The target is a DUF5012 domain-containing protein from Bacteroidales, and the sequence used here may be a single domain of it. The site is made largely of loops, with some helix and strand, and it mixes aromatic side chains with arginines, glycines and a proline.

Target sequence: MKKYKYSLIIISALFFLSCEKETEGVSRITYYVDLTLKGNPVEFTALGSSFEDPGWTAIQEGEDVSDDVTVTGSVDTDQVGLYTISYSAANVDGFEKNVSRRVVVYDPTPSSLESGVYKVSKSSNRTSFGTGPGASGSSEFATEPTILIYQVSPGEFYTSDFIGGYYEVGRGYGPDYAMAGHFILNDDLSITHIDSRIPGWGDGLDDVVNGSYTLETETLAFTAQYASSYDFNIIATKQ

The starting design, a 66-residue minibinder: MPKTEDEIKREFERAHGFTFDEFLAYIEAETGSSEPDAATIFRYFKAMFGTPPIYLDQLIDALEAA

This is the structural model for those sequences.
Amino acid sequence: MKKYKYSLIIISALFFLSCEKETEGVSRITYYVDLTLKGNPVEFTALGSSFEDPGWTAIQEGEDVSDDVTVTGSVDTDQVGLYTISYSAANVDGFEKNVSRRVVVYDPTPSSLESGVYKVSKSSNRTSFGTGPGASGSSEFATEPTILIYQVSPGEFYTSDFIGGYYEVGRGYGPDYAMAGHFILNDDLSITHIDSRIPGWGDGLDDVVNGSYTLETETLAFTAQYASSYDFNIIATKQ
Amino acid sequence: MPKTEDEIKREFERAHGFTFDEFLAYIEAETGSSEPDAATIFRYFKAMFGTPPIYLDQLIDALEAA
């Protein structure tokens, strides 16, 4: 009874949207701007240094239009954090090409753990404990997602995703499903969880356990425990 | 006690007014696929109901394990 009501409403709305389509686009070729960033998609800058944007190129139908790119966003090099610079270029028909760069401002205090981009090993997995539905899964790490790890104050680090991209990338849920947070690197190279939050669900990890950093391989390994149900066994190596 | 797959499916039905299987059938009608991926299921749920709860991820686990 309730089920047919939702189906009918949604189908009707989509039908009306489809009725406004025409065939004009079939007979016309639209050339989007070819907008490419120079440098890295994530740039690292030490707190107190200057940031120099590596630049970009923009080509429209063989013509250099790089001066027409709109740049928004800024980097405060006096404040540790993660910043976004957005780049936009519209073609003659007003269709935009958009790209972005991330910039990390990190605390450069010497540490055994190097700030940088870390590649999550496809040997990482999620295991579940309990009788609920769940899967042990390493296929979600097959693309070897990258995460950020950087020092925010002496001995304290931020990570963009304690669960190694399992939901954000592996399941394709998107950026709100990364478990960002902070940890301490201890003198014995173990780690201590401070806080974490996954915006899409609004909670954080139960804990991070068995964490260790291996200097020789520049590899951080740990278990992120979530929802009283999952262990995310993460292995991440500096790029 | 951890919740079973059946308990989670009943929670889905109570919360939304149709079963998870009926939700998958709706997605199939919209996309032409009888095996939508996790991202598609999540996207459709967000569009219809807002923020997906963790139990949707657990139902997707069960679906992909089958």

All structures and changes in binding described here are computed, not measured. Each variant is built on the best design so far, called the working design, and compared with it.

The first variant combines Phe42→Leu and Gln58→Asp. Phe42, in the binder's third helix, rests against the target's Tyr173, Tyr177 and Trp201, while Gln58, in the fourth, only brushes Pro133 and Tyr230. Together the substitutions weaken the predicted interaction. The binder adopts a different pose, where neither new residue keeps a steady contact. Losing a ring from that aromatic cluster is a plausible cause, though Asp58 may contribute.

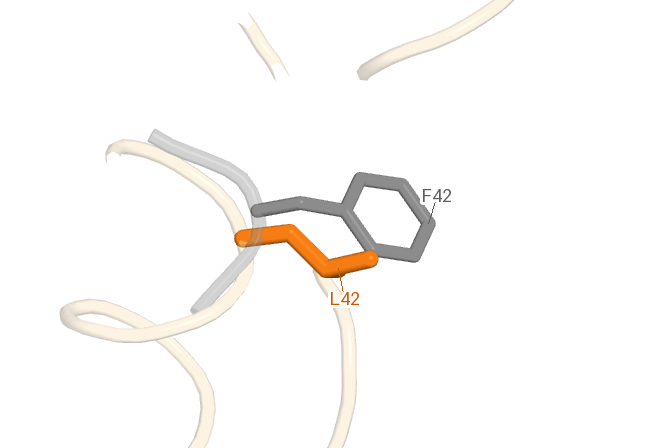
Phe42→Leu, with the old binder overlaid on the new pose and no target residue near enough to draw; throughout the close-ups, old side chains are gray, new ones orange and target residues blue. Each close-up shows one of several predicted models, with close polar atoms joined by dashes; the text follows the consensus of the predictions, so the two can differ.

Glu5→Arg reverses a charge in the first helix, where the glutamate grazes the target's Pro133. After this substitution, the binder is expected to lose a great deal of affinity. It has no reliable modelled pose, and so light a contact does not explain why.

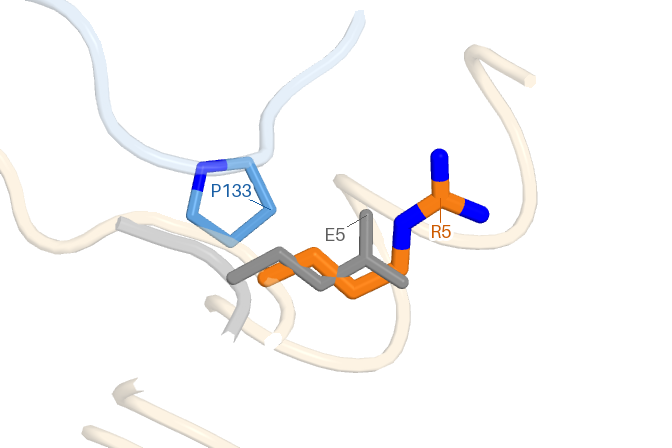
Glu5→Arg overlaid on the working design's pose, beside the target's Pro133.

Asp57→Ile alters the fourth helix. The aspartate forms salt bridges with the target's Arg126 and Arg171, hydrogen-bonds to Tyr167 and Tyr173, and lies against both tyrosines and Trp201. My read of the prediction is a large loss in affinity. No convincing pose emerges, probably because isoleucine can neither pair with the arginines nor accept hydrogen bonds.

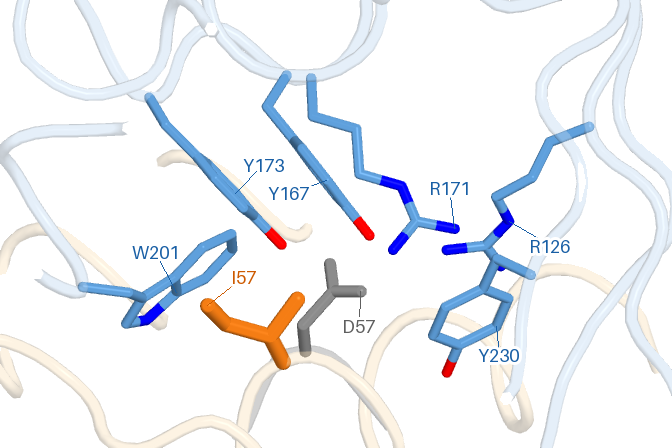
Asp57→Ile overlaid on the working design's pose, among the target's Arg126, Tyr167, Arg171, Tyr173 and Trp201.

Next come Thr51→Asn and Ala62→Ile. Thr51, in a binder loop, skims the target's Tyr177 and Gly200, and Ala62, in the fourth helix, skims Pro133. The computed verdict is an improved binder, which becomes the working design. Asn51 keeps the same light contacts, Ile62 has no steady partner, and the binder's Asp57 stops packing against Tyr173. These contacts do not account for the gain, and neither substitution can be credited alone.

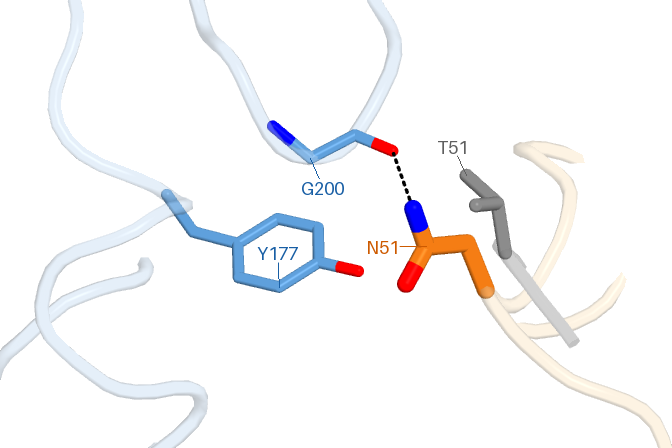
Thr51→Asn, near the target's Tyr177 and Gly200.

Tyr26→Phe removes a hydroxyl from a second-helix residue with no steady target contact. Introducing it leaves predicted affinity about the same, so Tyr26 stays. Phe26 grazes the target's Ser12, and the binder's Asp57 again packs against Tyr173. The hydroxyl seems to matter little.

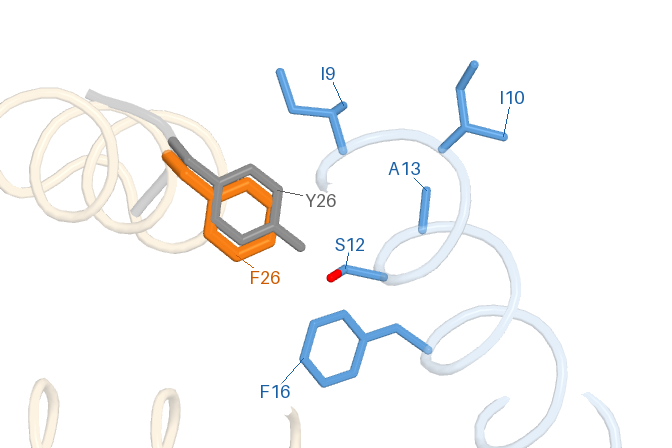
Tyr26→Phe, near the target's Ile9, Ile10, Ser12, Ala13 and Phe16.

Glu64→Leu replaces a fourth-helix acid that forms a salt bridge with the target's Arg171 but also sits near the like-charged Glu140. The modelled interaction is neither clearly stronger nor weaker, and Glu64 is kept. The pose shifts, Leu64 just reaches Arg171, and the binder's Asp57 and Ile60 gain packing against Tyr173. Losing an attraction and a repulsion together may roughly cancel out.

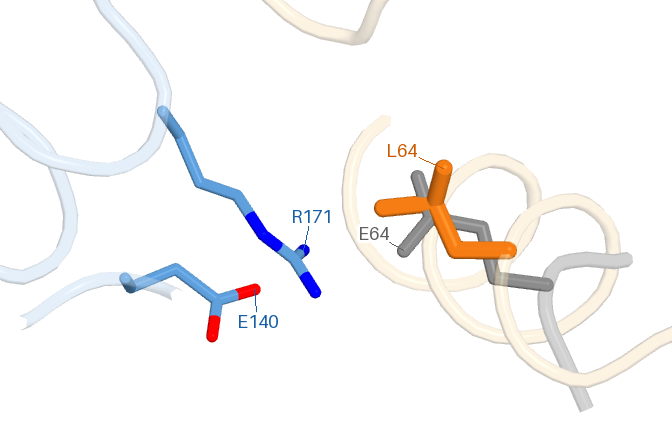
Glu64→Leu, with the target's Glu140 and Arg171.

Pro2→Gly arrives with Ile54→Arg. Pro2, in the binder's opening loop, lies against the target's Gly130 and Thr131, and Ile54, in the fourth helix, against Trp201. The binder is predicted to gain affinity, and both substitutions enter the working design.

Gly2 only brushes Thr131 and Gly132, while Arg54 packs against Trp201 and Tyr226 and hydrogen-bonds to the latter. The binder's Asp57 and Ile60 settle against Tyr173, and its Glu64 no longer sits close to Glu140. Arginine can lie along aromatic rings while donating hydrogen bonds, which may explain the gain, though Gly2 could share the credit.

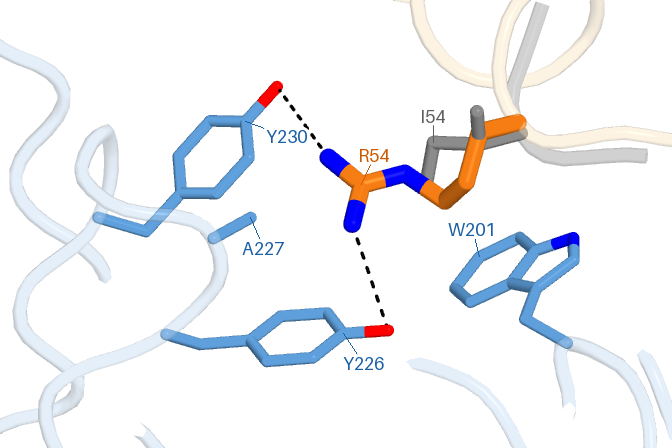
Ile54→Arg, with the target's Trp201, Tyr226, Ala227 and Tyr230.

Asp57→Pro returns to the aspartate that links the target's Arg126, Arg171, Tyr167 and Tyr173. The prediction points to a steep drop in affinity. In a shifted pose, Pro57 still touches Tyr173 and Trp201, but the salt bridges and hydrogen bonds are gone, and the binder's Ala38 leaves Arg171. Proline may strain the helix, but the similar result with isoleucine suggests that the missing carboxylate is the shared problem.

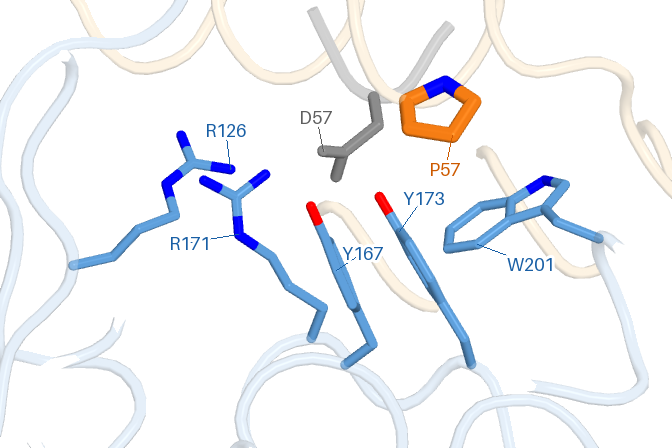
Asp57→Pro, among the target's Arg126, Tyr167, Arg171, Tyr173 and Trp201.

Another variant pairs Glu22→Asp, at a second-helix position without steady target contact, with Phe42→Arg, at the ring nestled against the target's Tyr173, Tyr177 and Trp201. It comes out as a badly impaired binder in the prediction, with no dependable pose. A positive charge may be unwelcome so near the target's Arg171, although Asp22 cannot be ruled out.

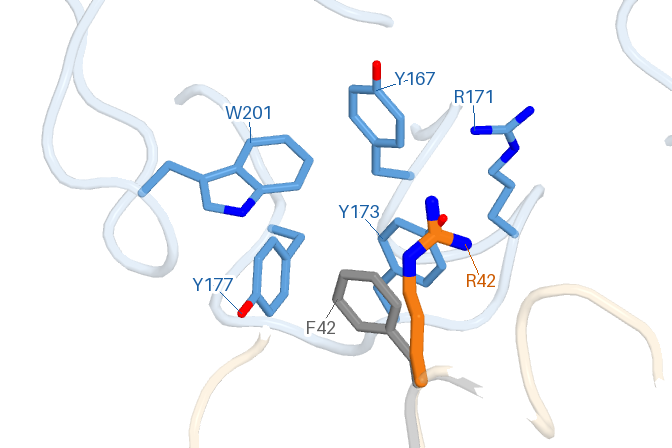
Phe42→Arg overlaid on the working design's pose, with the target's Tyr167, Arg171, Tyr173, Tyr177 and Trp201.

Phe18→Trp enlarges a loop residue with no steady target contact, while Asp57→Ile again replaces the partner of the target's Arg126 and Arg171. Introducing the pair sharply lowers predicted affinity. The binder cannot be placed with confidence. Asp57→Ile did the same alone, so this says little about Trp18.

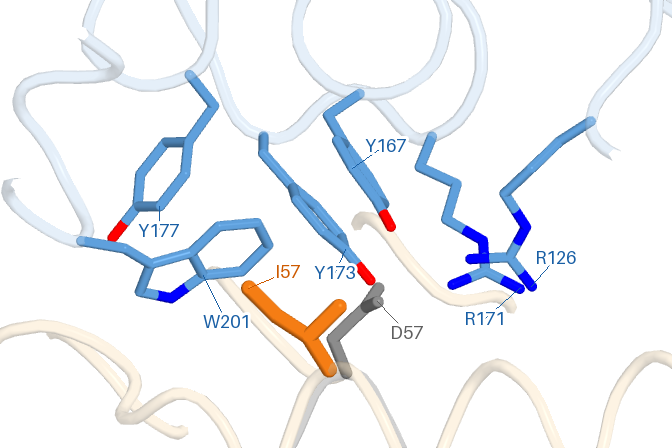
Asp57→Ile overlaid on the working design's pose, with the target's Arg126, Tyr167, Arg171, Tyr173, Tyr177 and Trp201.

Phe42→Ile changes the ring in the aromatic cluster, and Ala65→Ser changes a fourth-helix residue resting on the target's Gly134. Relative to the working design, the modelled interaction is weaker.

The pose shifts, leaving Ile42 against Arg171 and Tyr173, and Ser65 against Gly132 and Pro133. The binder's Lys46 and Pro52 pick up contacts, but its Ala39 loses a backbone hydrogen bond to Arg171. Isoleucine probably cannot span the cluster as phenylalanine does, though Ser65 may also play a part.

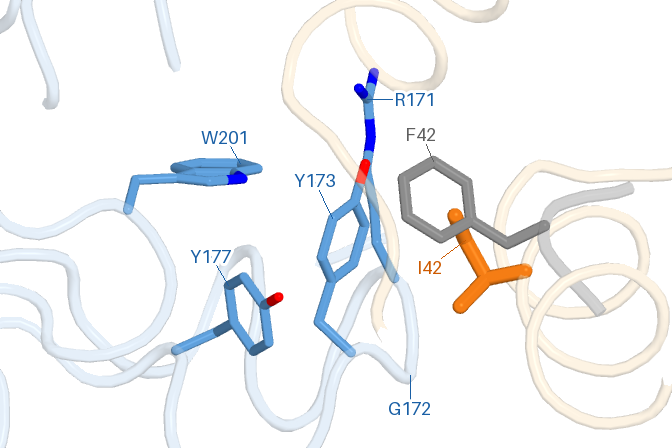
Phe42→Ile, with the target's Arg171, Gly172, Tyr173, Tyr177 and Trp201.

Phe49→Glu is tried with Arg54→Gly. Phe49, in the third helix, has no steady target contact, whereas Arg54 engages the target's Trp201 and Tyr226. A large loss in affinity is expected, and no trustworthy pose is found. Glycine gives up the side chain's contacts and tends to loosen helices, and Glu49 might disturb the binder's own fold.

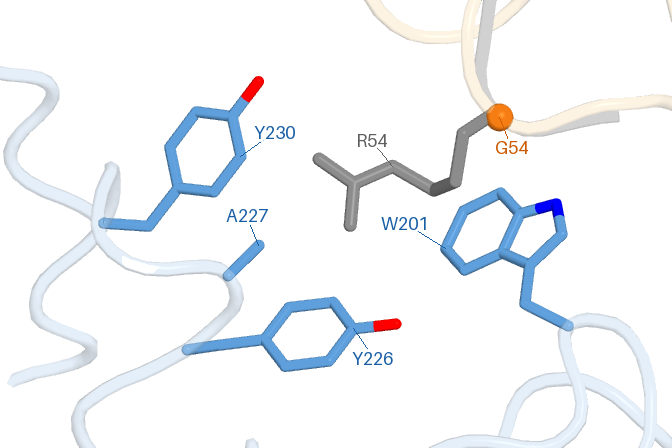
Arg54→Gly overlaid on the working design's pose, with the target's Trp201, Tyr226, Ala227 and Tyr230.

Arg54→Val revisits the contact with the target's Trp201 and Tyr226, this time alongside Asp61→Gln. Asp61, in the fourth helix, forms salt bridges with Arg126 and Arg171 and hydrogen-bonds to Tyr230. I read the prediction as a major loss in affinity. The pose is again uncertain. Valine lacks arginine's reach and glutamine lacks aspartate's charge, so either could be responsible.

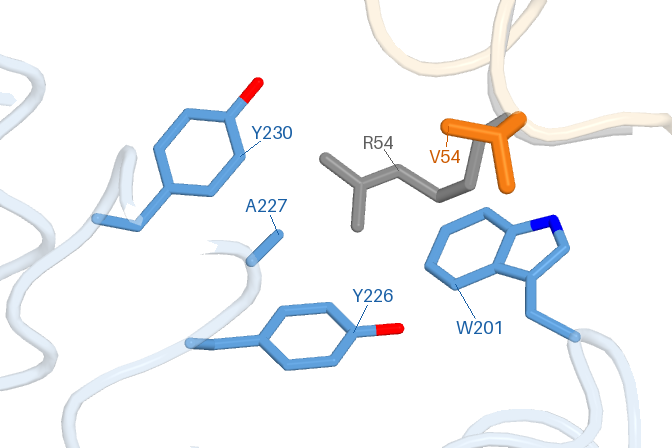
Arg54→Val overlaid on the working design's pose, with the target's Trp201, Tyr226, Ala227 and Tyr230.

Ala38→Val and Phe42→Tyr both enlarge third-helix residues, the first lying against the target's Arg171 and the second in the aromatic cluster. The computed verdict is a severely impaired binder.

In the shifted pose, Val38 has no steady contact. Tyr42 hydrogen-bonds to the backbone of Gly172 and keeps Tyr173, but leaves Tyr177 and Trp201. The binder's Ala39 also loses its backbone bond to Arg171, and new packing elsewhere does not appear to compensate. This face of the helix may have little spare room.

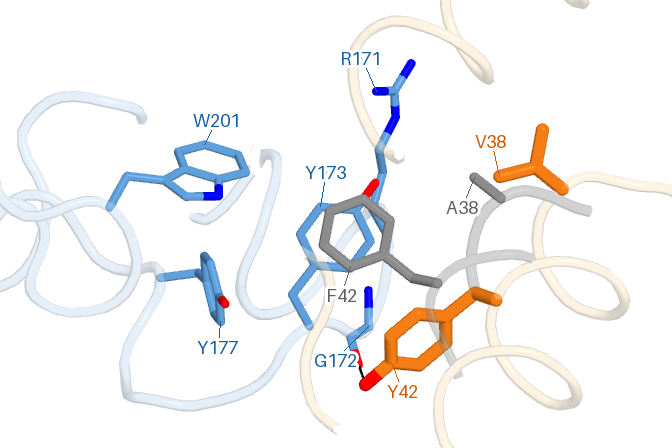
Phe42→Tyr and Ala38→Val, with the target's Arg171, Gly172, Tyr173, Tyr177 and Trp201.

Phe18→Ile changes only the loop phenylalanine, which has no steady target contact. Introducing it raises predicted affinity, and it joins the working design. Ile18 has no steady partner either, although the binder's Met1 now packs against the target's Thr131. The effect may be indirect, as the contacts offer no clear explanation.

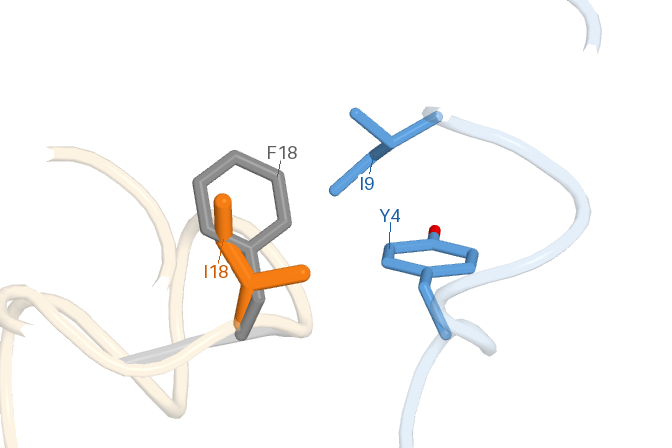
Phe18→Ile, with the old binder overlaid on the new pose, near the target's Tyr4 and Ile9.

Gly2→Leu is paired with Phe42→Val. Gly2 brushes the target's Thr131, while Phe42 spans Tyr173, Tyr177 and Trp201. The pair makes the predicted interaction weaker.

Leu2 still only brushes Thr131, and Val42 retains just Tyr173. As the pose shifts, the binder's Lys46 and Pro52 gain hydrogen bonds, but its Met1 leaves Thr131 and its Ala39 leaves Arg171 and Gly172. The resemblance to the Ile42 variant suggests that losing the ring is the main cause.

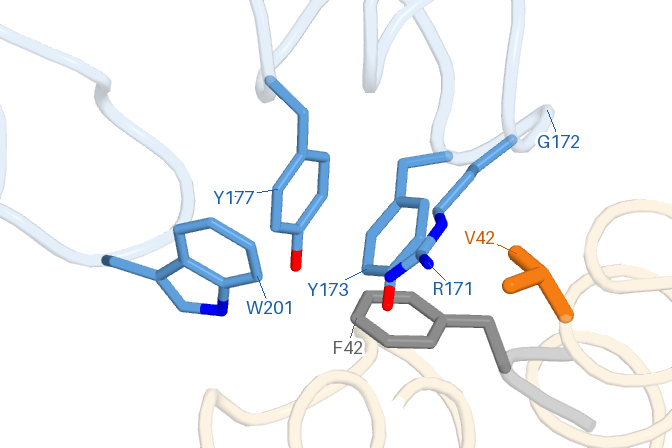
Phe42→Val, with the target's Arg171, Gly172, Tyr173, Tyr177 and Trp201.

The best design overall carries Pro2→Gly, Phe18→Ile, Thr51→Asn, Ile54→Arg and Ala62→Ile. It is predicted to bind far better than the start, with a confidently modelled interface in which Arg54 also forms a salt bridge with the target's Asp203 and Ile62 packs against Pro133.

Its sequence: MGKTEDEIKREFERAHGITFDEFLAYIEAETGSSEPDAATIFRYFKAMFGNPPRYLDQLIDILEAA

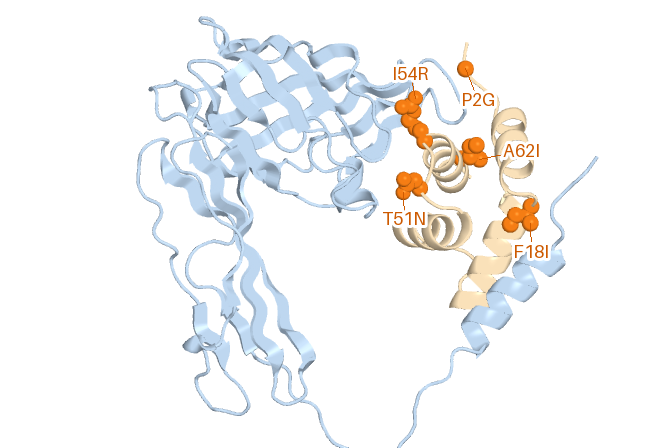
The final complex, with the target pale blue, the binder pale orange and side chains that differ from the start shown as orange spheres.

The predictions favor a binder that meets this target's arginines with acids and its aromatic rings with close packing. The clearest case is Asp57, which engages the target's Arg126, Arg171, Tyr167 and Tyr173 and tolerates neither isoleucine nor proline. Asp61 shares those arginines and looks worth keeping, while Glu64 is replaceable.

They also favor phenylalanine at binder position 42, against the target's Tyr173, Tyr177 and Trp201. Every replacement fares worse, although each comes with a second substitution. With the same caveat, position 54 does best with a long, positively charged arginine reaching Trp201, Tyr226 and Asp203.

The binder's small Ala38 and Ala39 seem to suit the close approach to the target's Arg171, and isoleucine is preferred to phenylalanine at position 18. The predictions argue against removing the acid at 57, swapping the ring at 42, shortening the side chain at 54 or placing arginine at 5.